# An antibody Fv modeled against Cag4

## The starting interface

The starting design was an antibody Fv directed at the Cag pathogenicity island protein Cag4 from an unclassified Exiguobacterium, possibly a single domain of it. All structures and binding effects here were computed, and however plausible, none was measured.

Target sequence: MPLTSLNQYIAATNTHEFEKVLPHLDSSFSHIFNGQLRDQMDEIKAYFTSNWKAIQDEDYSVRDVQYTYVDTNETVLLVIYTYHFKGIQNGQLIEGQGKATNIYRKNDLTKKWVLLHEHLSKS

Starting Fv: VH: EVQLVESGGGLVQPGGSLRLSCAASGFTFSHYYMHWVRQAPGKGLEWVAYIRAKWGDTSYADSVKGRFTISADTSKNTAYLQMNSLRAEDTAVYYCARNLFPYSFLHDLAYWGQGTLVTVSS VL: DIQMTQSPSSLSASVGDRVTITCRASQSINDGLAWYQQKPGKAPKLLIYSASSLQSGVPSRFSGSRSGTDFTLTISSLQPEDFATYYCQQALSTPLTFGQGTKVEIK

Predicted starting complex, target first:
Amino acid sequence: MPLTSLNQYIAATNTHEFEKVLPHLDSSFSHIFNGQLRDQMDEIKAYFTSNWKAIQDEDYSVRDVQYTYVDTNETVLLVIYTYHFKGIQNGQLIEGQGKATNIYRKNDLTKKWVLLHEHLSKS
Amino acid sequence: EVQLVESGGGLVQPGGSLRLSCAASGFTFSHYYMHWVRQAPGKGLEWVAYIRAKWGDTSYADSVKGRFTISADTSKNTAYLQMNSLRAEDTAVYYCARNLFPYSFLHDLAYWGQGTLVTVSS
Amino acid sequence: DIQMTQSPSSLSASVGDRVTITCRASQSINDGLAWYQQKPGKAPKLLIYSASSLQSGVPSRFSGSRSGTDFTLTISSLQPEDFATYYCQQALSTPLTFGQGTKVEIK
């Protein structure tokens, strides 16, 4: 189940529609990329939508995924993976990769894992 | 309906070459990984290679690196396995398969073709 | 590379028996394990993904469980159509690897 939830989040980001990403995010979700923390949902939406505008037809994939429960009740996950993207910028194929650290929390009512924090460290 | 149809198997001598095809239909080809998995007579399953149909990202088993090349043509919804420098131990039924979920880093192989037999013999 | 050690290599059982097949990963794969059924002359069929999730169209008598790196496929009440070879597969990292298989035969 936990690996399936990460997989669904990755699939949602590949729709390039923030409305499809939003259900995967906890209301307190925060994001770090390039040293910049975003902890307000409008900033997070702007980050995703600006990225998809700048990198056309972006394909986002992950590998080397591992998770660990960090609590005895198995309701909080530390997830670490390598991310990779490809897309078109200014008519040219570009790509990049890095490491990601995610924190997931299990919602008590829905029993679904939602993303509480994402840190992307560019390689 | 998801369908995968392999073709191109046959008898070939050691050192020879063969190209397998996997014609796909019933799904958005570019959203998935296509895999080749082989099974030698009376033996278990061995993963051979995959390709992400979009952008061509590939991975190979060590036993075939440098000899086999996986490719895809999204305009034809077809994956290919070019097999060069064939050896007797490459004799197997070759299956193509697709992973379960789109964009998935999990390689649960939900859909399989019927398989095509490759025989490498003098 | 992640080795998948499957046991037993074969078993004999009667219709109605509870059948248990085990698979151990040589390192953590979290819940990234799949189970397949294969009948002679046919392609493998996905039964279970993510260690315990039942694939669409698979009878509920099949179930999967995980304890650390140990995984179990259970058939709660064996049916005539369940005599086949079963494989586990780690689905998380390349090279993807399968267990050796378990042949379930009529007793």

Residues are numbered sequentially along each chain. At the center, heavy-chain Phe105 lay between the target's N-terminal helix (Leu3, Leu6, Asn7) and its Val62 and Val65. On one side, heavy-chain Arg52, Lys54 and Asp57 formed salt bridges with target Asp59, Asp57 and Lys86, respectively. On the other, the light chain met the target's N-terminus and Tyr67.

## Around target Leu3

Step 1 was light-chain I29T+D31P. Ile29 had grazed target Leu3, while Asp31 had hydrogen-bonded to the target's Met1 backbone and packed against its Leu3 and Tyr67. With this pair, the binder was expected to bind far less tightly. Pro31 kept only Leu3, Thr29 made no lasting contact, and neighboring hydrogen bonds to target Thr4 and Tyr67 disappeared, suggesting a distorted loop.

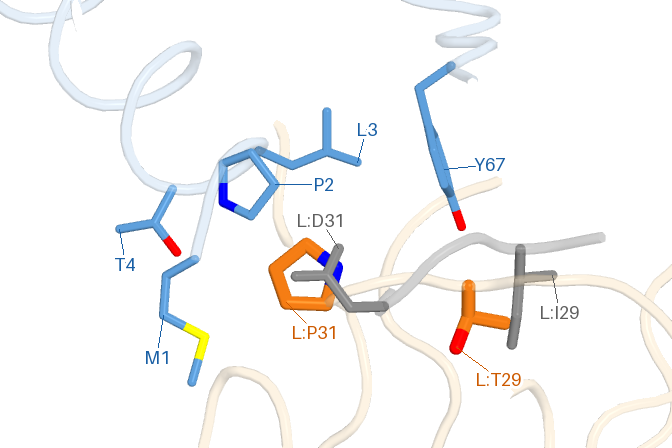
Light-chain I29T+D31P near target Met1, Leu3 and Tyr67, with old side chains gray, new ones orange and target residues blue. Only one of the repeated predictions is pictured each time, with dashes for its possible hydrogen bonds; some don't hold up in repeat predictions, and the text doesn't count them.

Step 2, light-chain L92Y, replaced a leucine that skimmed target Leu3 and Val65. Predicted engagement of the target waned. Tyr92 bonded to the target's Val65 backbone, but light-chain Asn30 also switched there from the Tyr67 backbone, possibly a poor exchange.

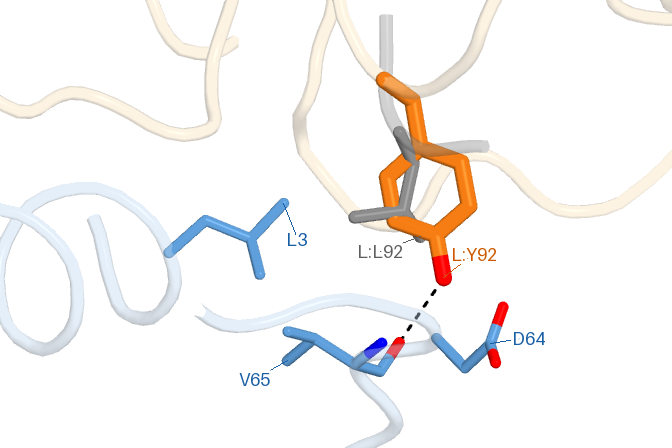
Light-chain L92Y beside target Leu3, Asp64 and Val65.

Step 3, heavy-chain L106D, changed a residue that rested on target Leu3. It amounted to a large downgrade in predicted binding. Asp106 hydrogen-bonded to target Asn7, which probably could not repay the loss of nonpolar packing and the cost of a charge near Leu3.

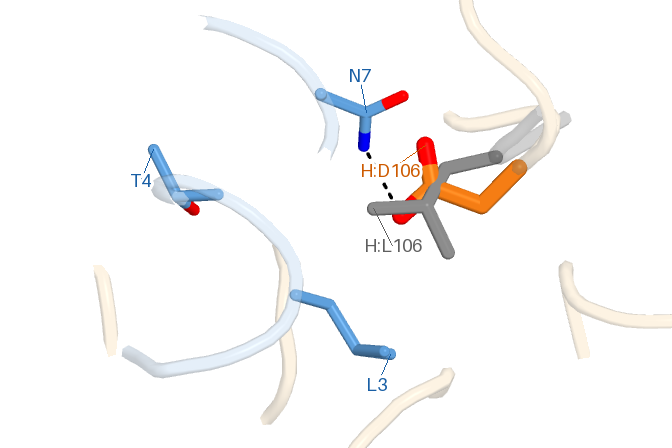
Heavy-chain L106D with target Leu3, Thr4 and Asn7.

Step 4 evaluated light-chain G32P, at a glycine just within reach of target Leu3. This binder was predicted to bind more weakly than the running best. Pro32 packed on Leu3, but heavy-chain Phe105 and Leu106 both left it, as though crowded out.

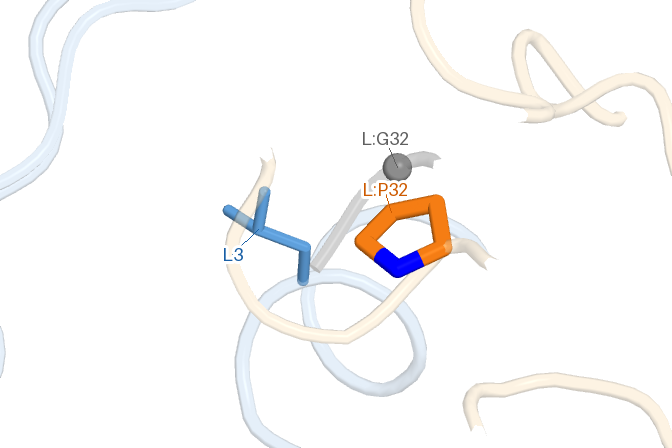
Light-chain G32P next to target Leu3.

## The heavy-chain loops and their light-chain neighbors

Step 5 combined heavy-chain K54R with light-chain D31Y. Lys54 had held target Asp57 and Asp59, and Asp31 had touched target Met1, Leu3 and Tyr67. When the pair was modeled, the complex was greatly destabilized. No reliable binding orientation emerged, so contacts could not explain the result.

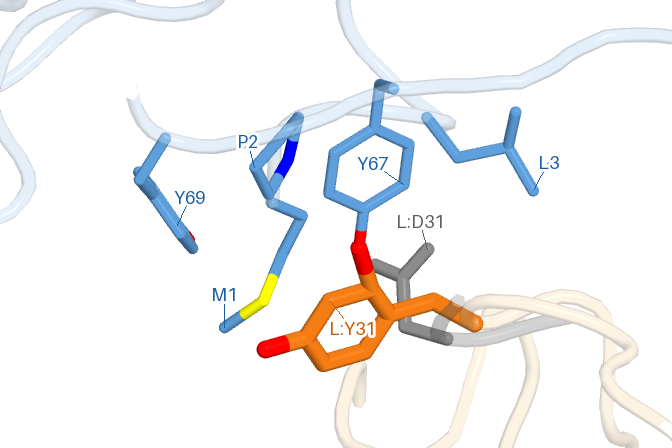
Light-chain D31Y among target Met1, Leu3, Tyr67 and Tyr69.

Step 6 joined heavy-chain Y33S+K54R+S104N to light-chain L92Y. Besides the Lys54 and Leu92 contacts already described, Tyr33 had brushed target Ser61 and Ser104 had bonded to target Asn7. With these mutations, the binder was expected to bind far less tightly. Its placement was uncertain, and although K54R recurred, it was never tested alone.

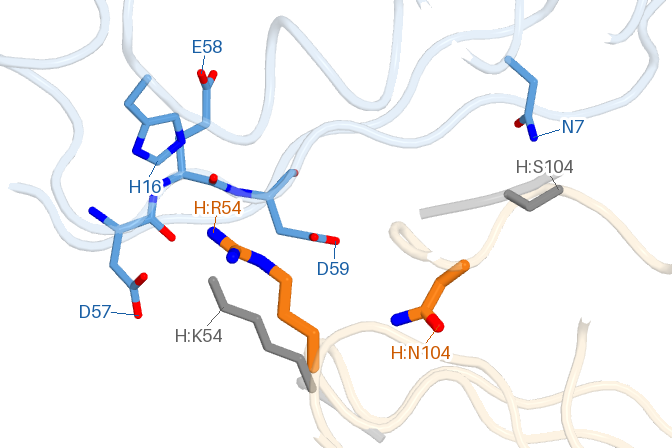
Heavy-chain K54R+S104N, overlaid on the earlier pose, with target Asn7, Asp57 and Asp59.

Step 7, heavy-chain Y33L+F105T, altered the tyrosine near target Ser61 and the phenylalanine between the target's helix and valines. Predicted engagement fell steeply. The model found no convincing pose; threonine was plausibly too small and polar for this hollow, though Y33L may have contributed.

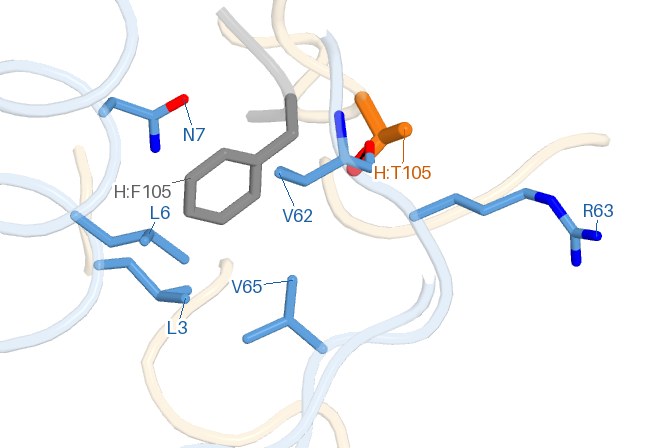
Heavy-chain F105T amid target Leu3, Leu6, Asn7, Val62 and Val65.

Step 8 comprised heavy-chain Y33H+S104K+L106A and light-chain S53L. The original residues had grazed target Ser61, bonded to Asn7, packed on Leu3 and grazed Met1, respectively. The set was a severe downgrade to modeled binding. Without a trustworthy pose the cause remained unclear, and the starting design stayed the running best.

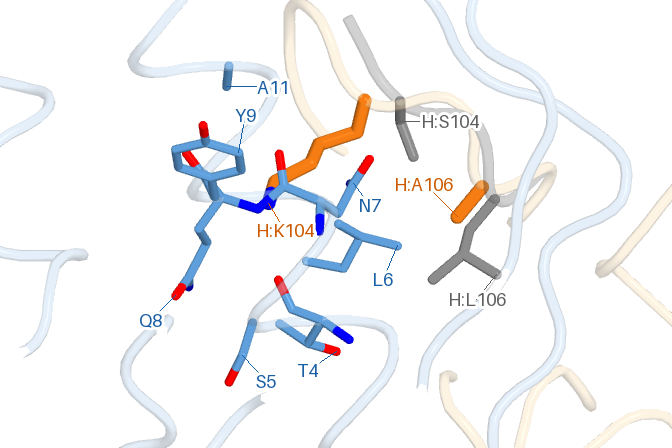
Heavy-chain S104K+L106A, superposed on the earlier pose, near target Thr4, Asn7 and Ala11.

## The target's helix and Tyr67

Step 9 evaluated light-chain N30Y, where asparagine had packed on target Tyr67 and bonded to its backbone. This binder was predicted to bind more strongly and became the running best. Tyr30 spread over target Leu3, Gln66 and Tyr67, while light-chain Asp31 gained hydrogen bonds to the target's Leu3 backbone and Tyr67. A broad ring apparently suited this partly nonpolar surface.

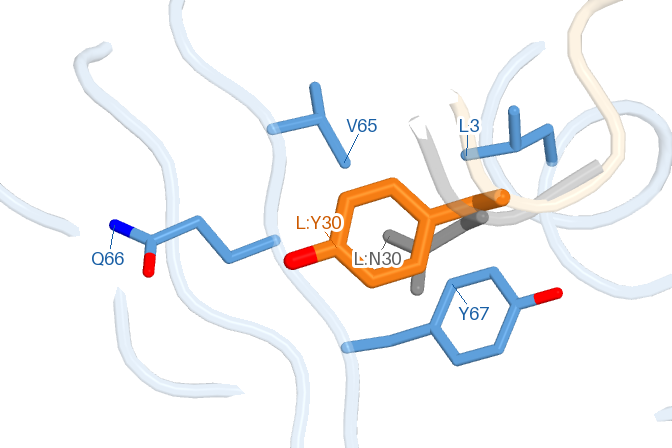
Light-chain N30Y against target Leu3, Gln66 and Tyr67.

Step 10 paired heavy-chain F105I with light-chain L92S; both original residues had reached target Leu3 and Val65, the leucine only lightly. In the model, the complex was destabilized. Ile105 retained target Leu6, Asn7 and Val62 but lost Leu3 and Val65, Ser92 had no stable partner, and heavy-chain Ser104 released Asn7. The smaller side chains probably left the center underfilled.

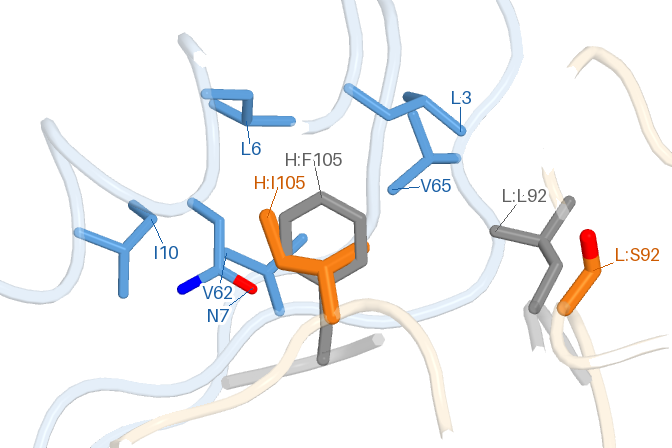
Heavy-chain F105I and light-chain L92S with target Leu3, Leu6, Val62 and Val65.

Step 11, heavy-chain P102M, replaced a proline in glancing contact with target Ala11. The binder was expected to bind about as tightly, and the mutation was not retained. Met102 remained just as peripheral.

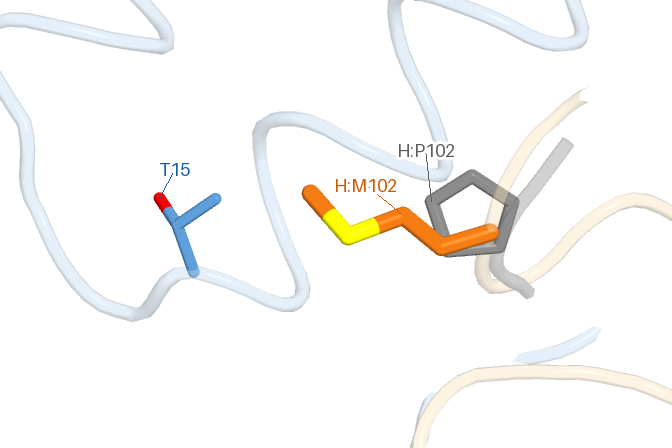
Heavy-chain P102M near target Thr15.

Step 12, light-chain I29M, exchanged the isoleucine at the fringe of target Leu3. Predicted engagement persisted essentially unchanged, so Ile29 stayed. Methionine likewise only skimmed Leu3, suggesting that this position mainly supported its loop.

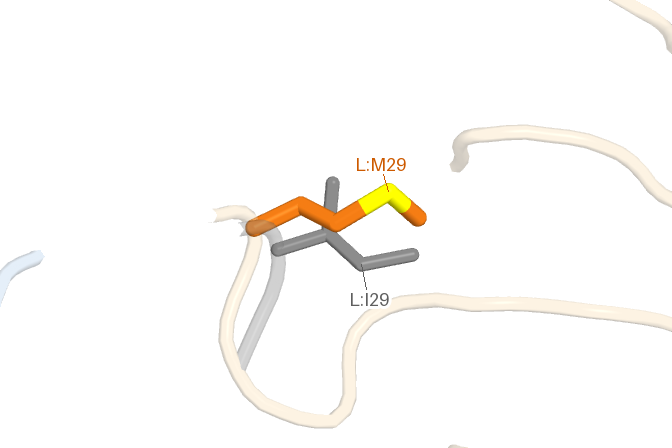
Light-chain I29M, with no target residue near enough to draw.

Step 13 was light-chain Y30G+S50R. Tyr30 had covered target Leu3, Gln66 and Tyr67, and Ser50 had touched target Met1 and bonded to Thr4. The pair was a major downgrade to computed binding. Arg50 still bonded to Thr4, but Gly30 scarcely reached Tyr67, and light-chain Asp31 lost its recently gained hydrogen bonds. Removal of the ring was the likelier cause, though not isolated.

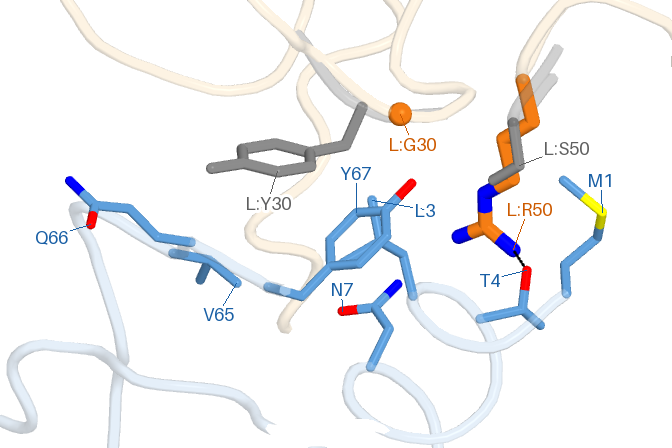
Light-chain Y30G+S50R with target Met1, Leu3, Thr4, Gln66 and Tyr67.

## CDR-H2 and the target's strands

Step 14 evaluated heavy-chain W55Y with light-chain Y30F. Trp55 had lain on target Asp59, Lys86 and Leu93, and Tyr30 on target Leu3, Gln66 and Tyr67. The variant was predicted to outbind the running best and replaced it. Tyr55 preserved the packing, added target Gly87 and bonded to the target's Asp57 backbone, while heavy-chain Arg52 gained a bond to the target's Tyr60 backbone. Phe30 lost Leu3, so the benefit probably arose in the heavy chain, although neither mutation was tested alone.

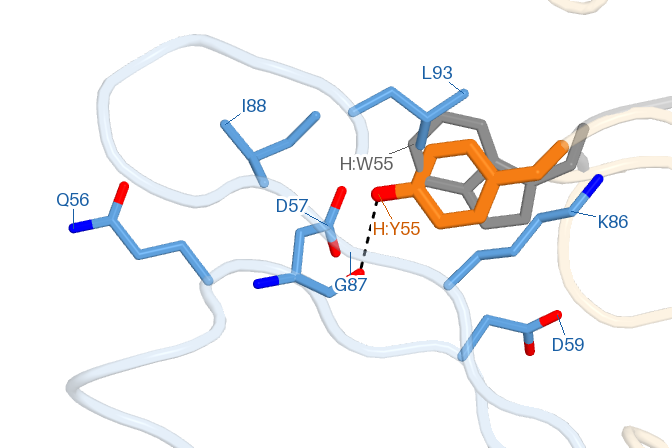
Heavy-chain W55Y with target Asp57, Asp59, Lys86, Gly87 and Leu93.

Step 15, heavy-chain Y55Q+F105L, replaced the ring spanning target Asp57 to Leu93 across the strands and the ring in the central hollow. The modeled complex was strongly destabilized. Gln55 made hydrogen bonds to target Asp59, Ser61 and Lys86 but gave up Gly87 and Leu93, and Leu105 lost target Leu3. New polar contacts apparently could not replace aromatic packing.

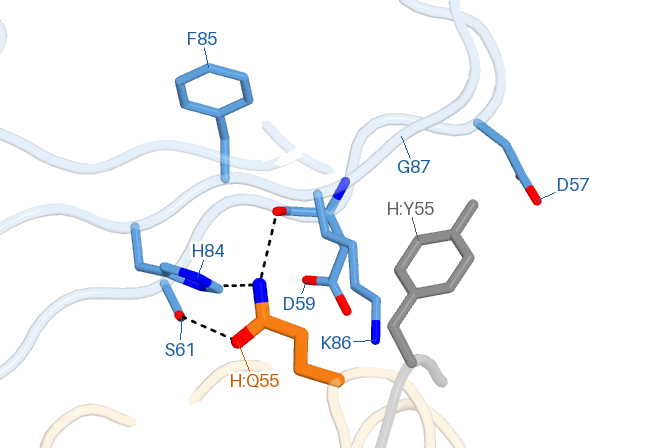
Heavy-chain Y55Q with target Asp59, Ser61, Lys86 and Gly87.

## The light-chain edge

Step 16 was light-chain F30Y+D31E+S50V+L92Y. Phe30 had packed on target Gln66 and Tyr67 and Asp31 on target Leu3, while Ser50 had grazed target Thr4, and Leu92 target Leu3 and Val65. With this set, the binder was expected to bind more tightly, and it became the running best. Tyr30 regained Leu3, the longer Glu31 bonded to the Leu3 backbone and Tyr67, and Val50 stayed marginal. Tyr92 packed on Val65 and bonded to its backbone. No single mutation could be credited, but the contrast with step 2 suggested that the value of Tyr92 depended on its neighbors.

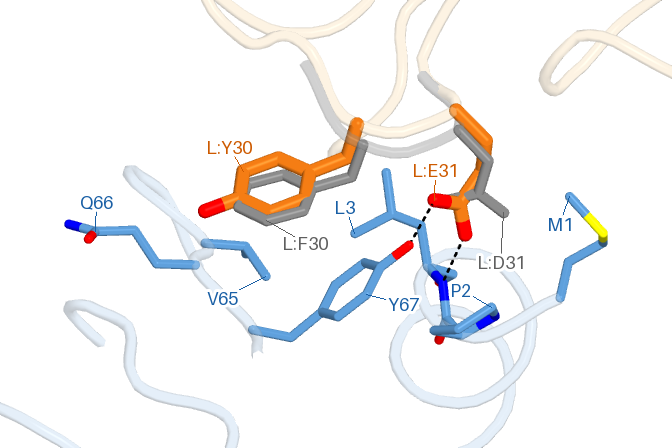
Light-chain F30Y+D31E with target Leu3, Gln66 and Tyr67.

Step 17 combined heavy-chain L106D with light-chain Y30F+V50S+Y92D. Leu106 had packed on target Leu3, Tyr30 on target Leu3, Gln66 and Tyr67, and Tyr92 on target Val65; Val50 had skimmed target Thr4. Predicted engagement dropped sharply. No dependable pose was obtained, but L106D alone had been damaging in step 3 and probably contributed again.

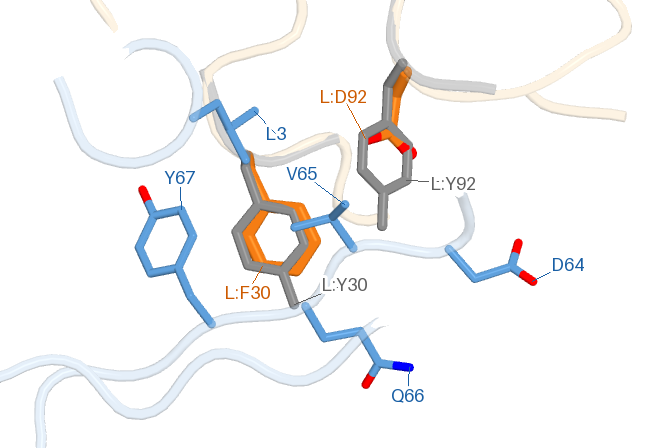
Light-chain Y30F+Y92D, placed on the earlier pose, with target Leu3, Asp64, Val65 and Tyr67.

## The interface as a whole

The best design came from step 16 and carried heavy-chain W55Y and light-chain N30Y+D31E+S50V+L92Y. It was predicted to bind far better than the start, with a confidently modeled interface.

Final Fv: VH: EVQLVESGGGLVQPGGSLRLSCAASGFTFSHYYMHWVRQAPGKGLEWVAYIRAKYGDTSYADSVKGRFTISADTSKNTAYLQMNSLRAEDTAVYYCARNLFPYSFLHDLAYWGQGTLVTVSS VL: DIQMTQSPSSLSASVGDRVTITCRASQSIYEGLAWYQQKPGKAPKLLIYVASSLQSGVPSRFSGSRSGTDFTLTISSLQPEDFATYYCQQAYSTPLTFGQGTKVEIK

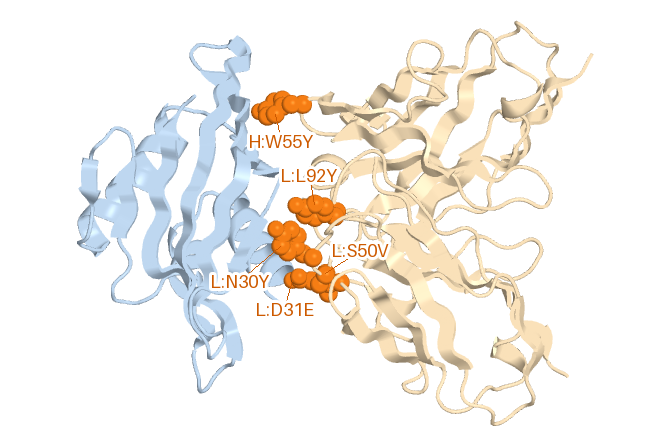
The final complex, with the target pale blue, the binder pale orange and side chains differing from the start as orange spheres.

The predictions favored nonpolar cover of target Leu3 and the adjoining hollow by heavy-chain Phe105 and Leu106, with aromatic rings on both flanks: heavy-chain Tyr55 over the target's strands and light-chain Tyr30 against target Tyr67. Light-chain Glu31 and Tyr92, favored as part of a group, added hydrogen bonds to the target's backbone. Heavy-chain Arg52, Lys54 and Asp57 kept their complementary charges in every running best, and Ser104 its bond to target Asn7.

The predictions disfavored aspartate at heavy-chain 106, proline at light-chain 32, and combinations that shrank heavy-chain Phe105 or removed the rings at heavy-chain 55 or light-chain 30. Methionine at peripheral heavy-chain 102 or light-chain 29 offered no modeled gain, and new hydrogen bonds generally did not compensate for lost packing.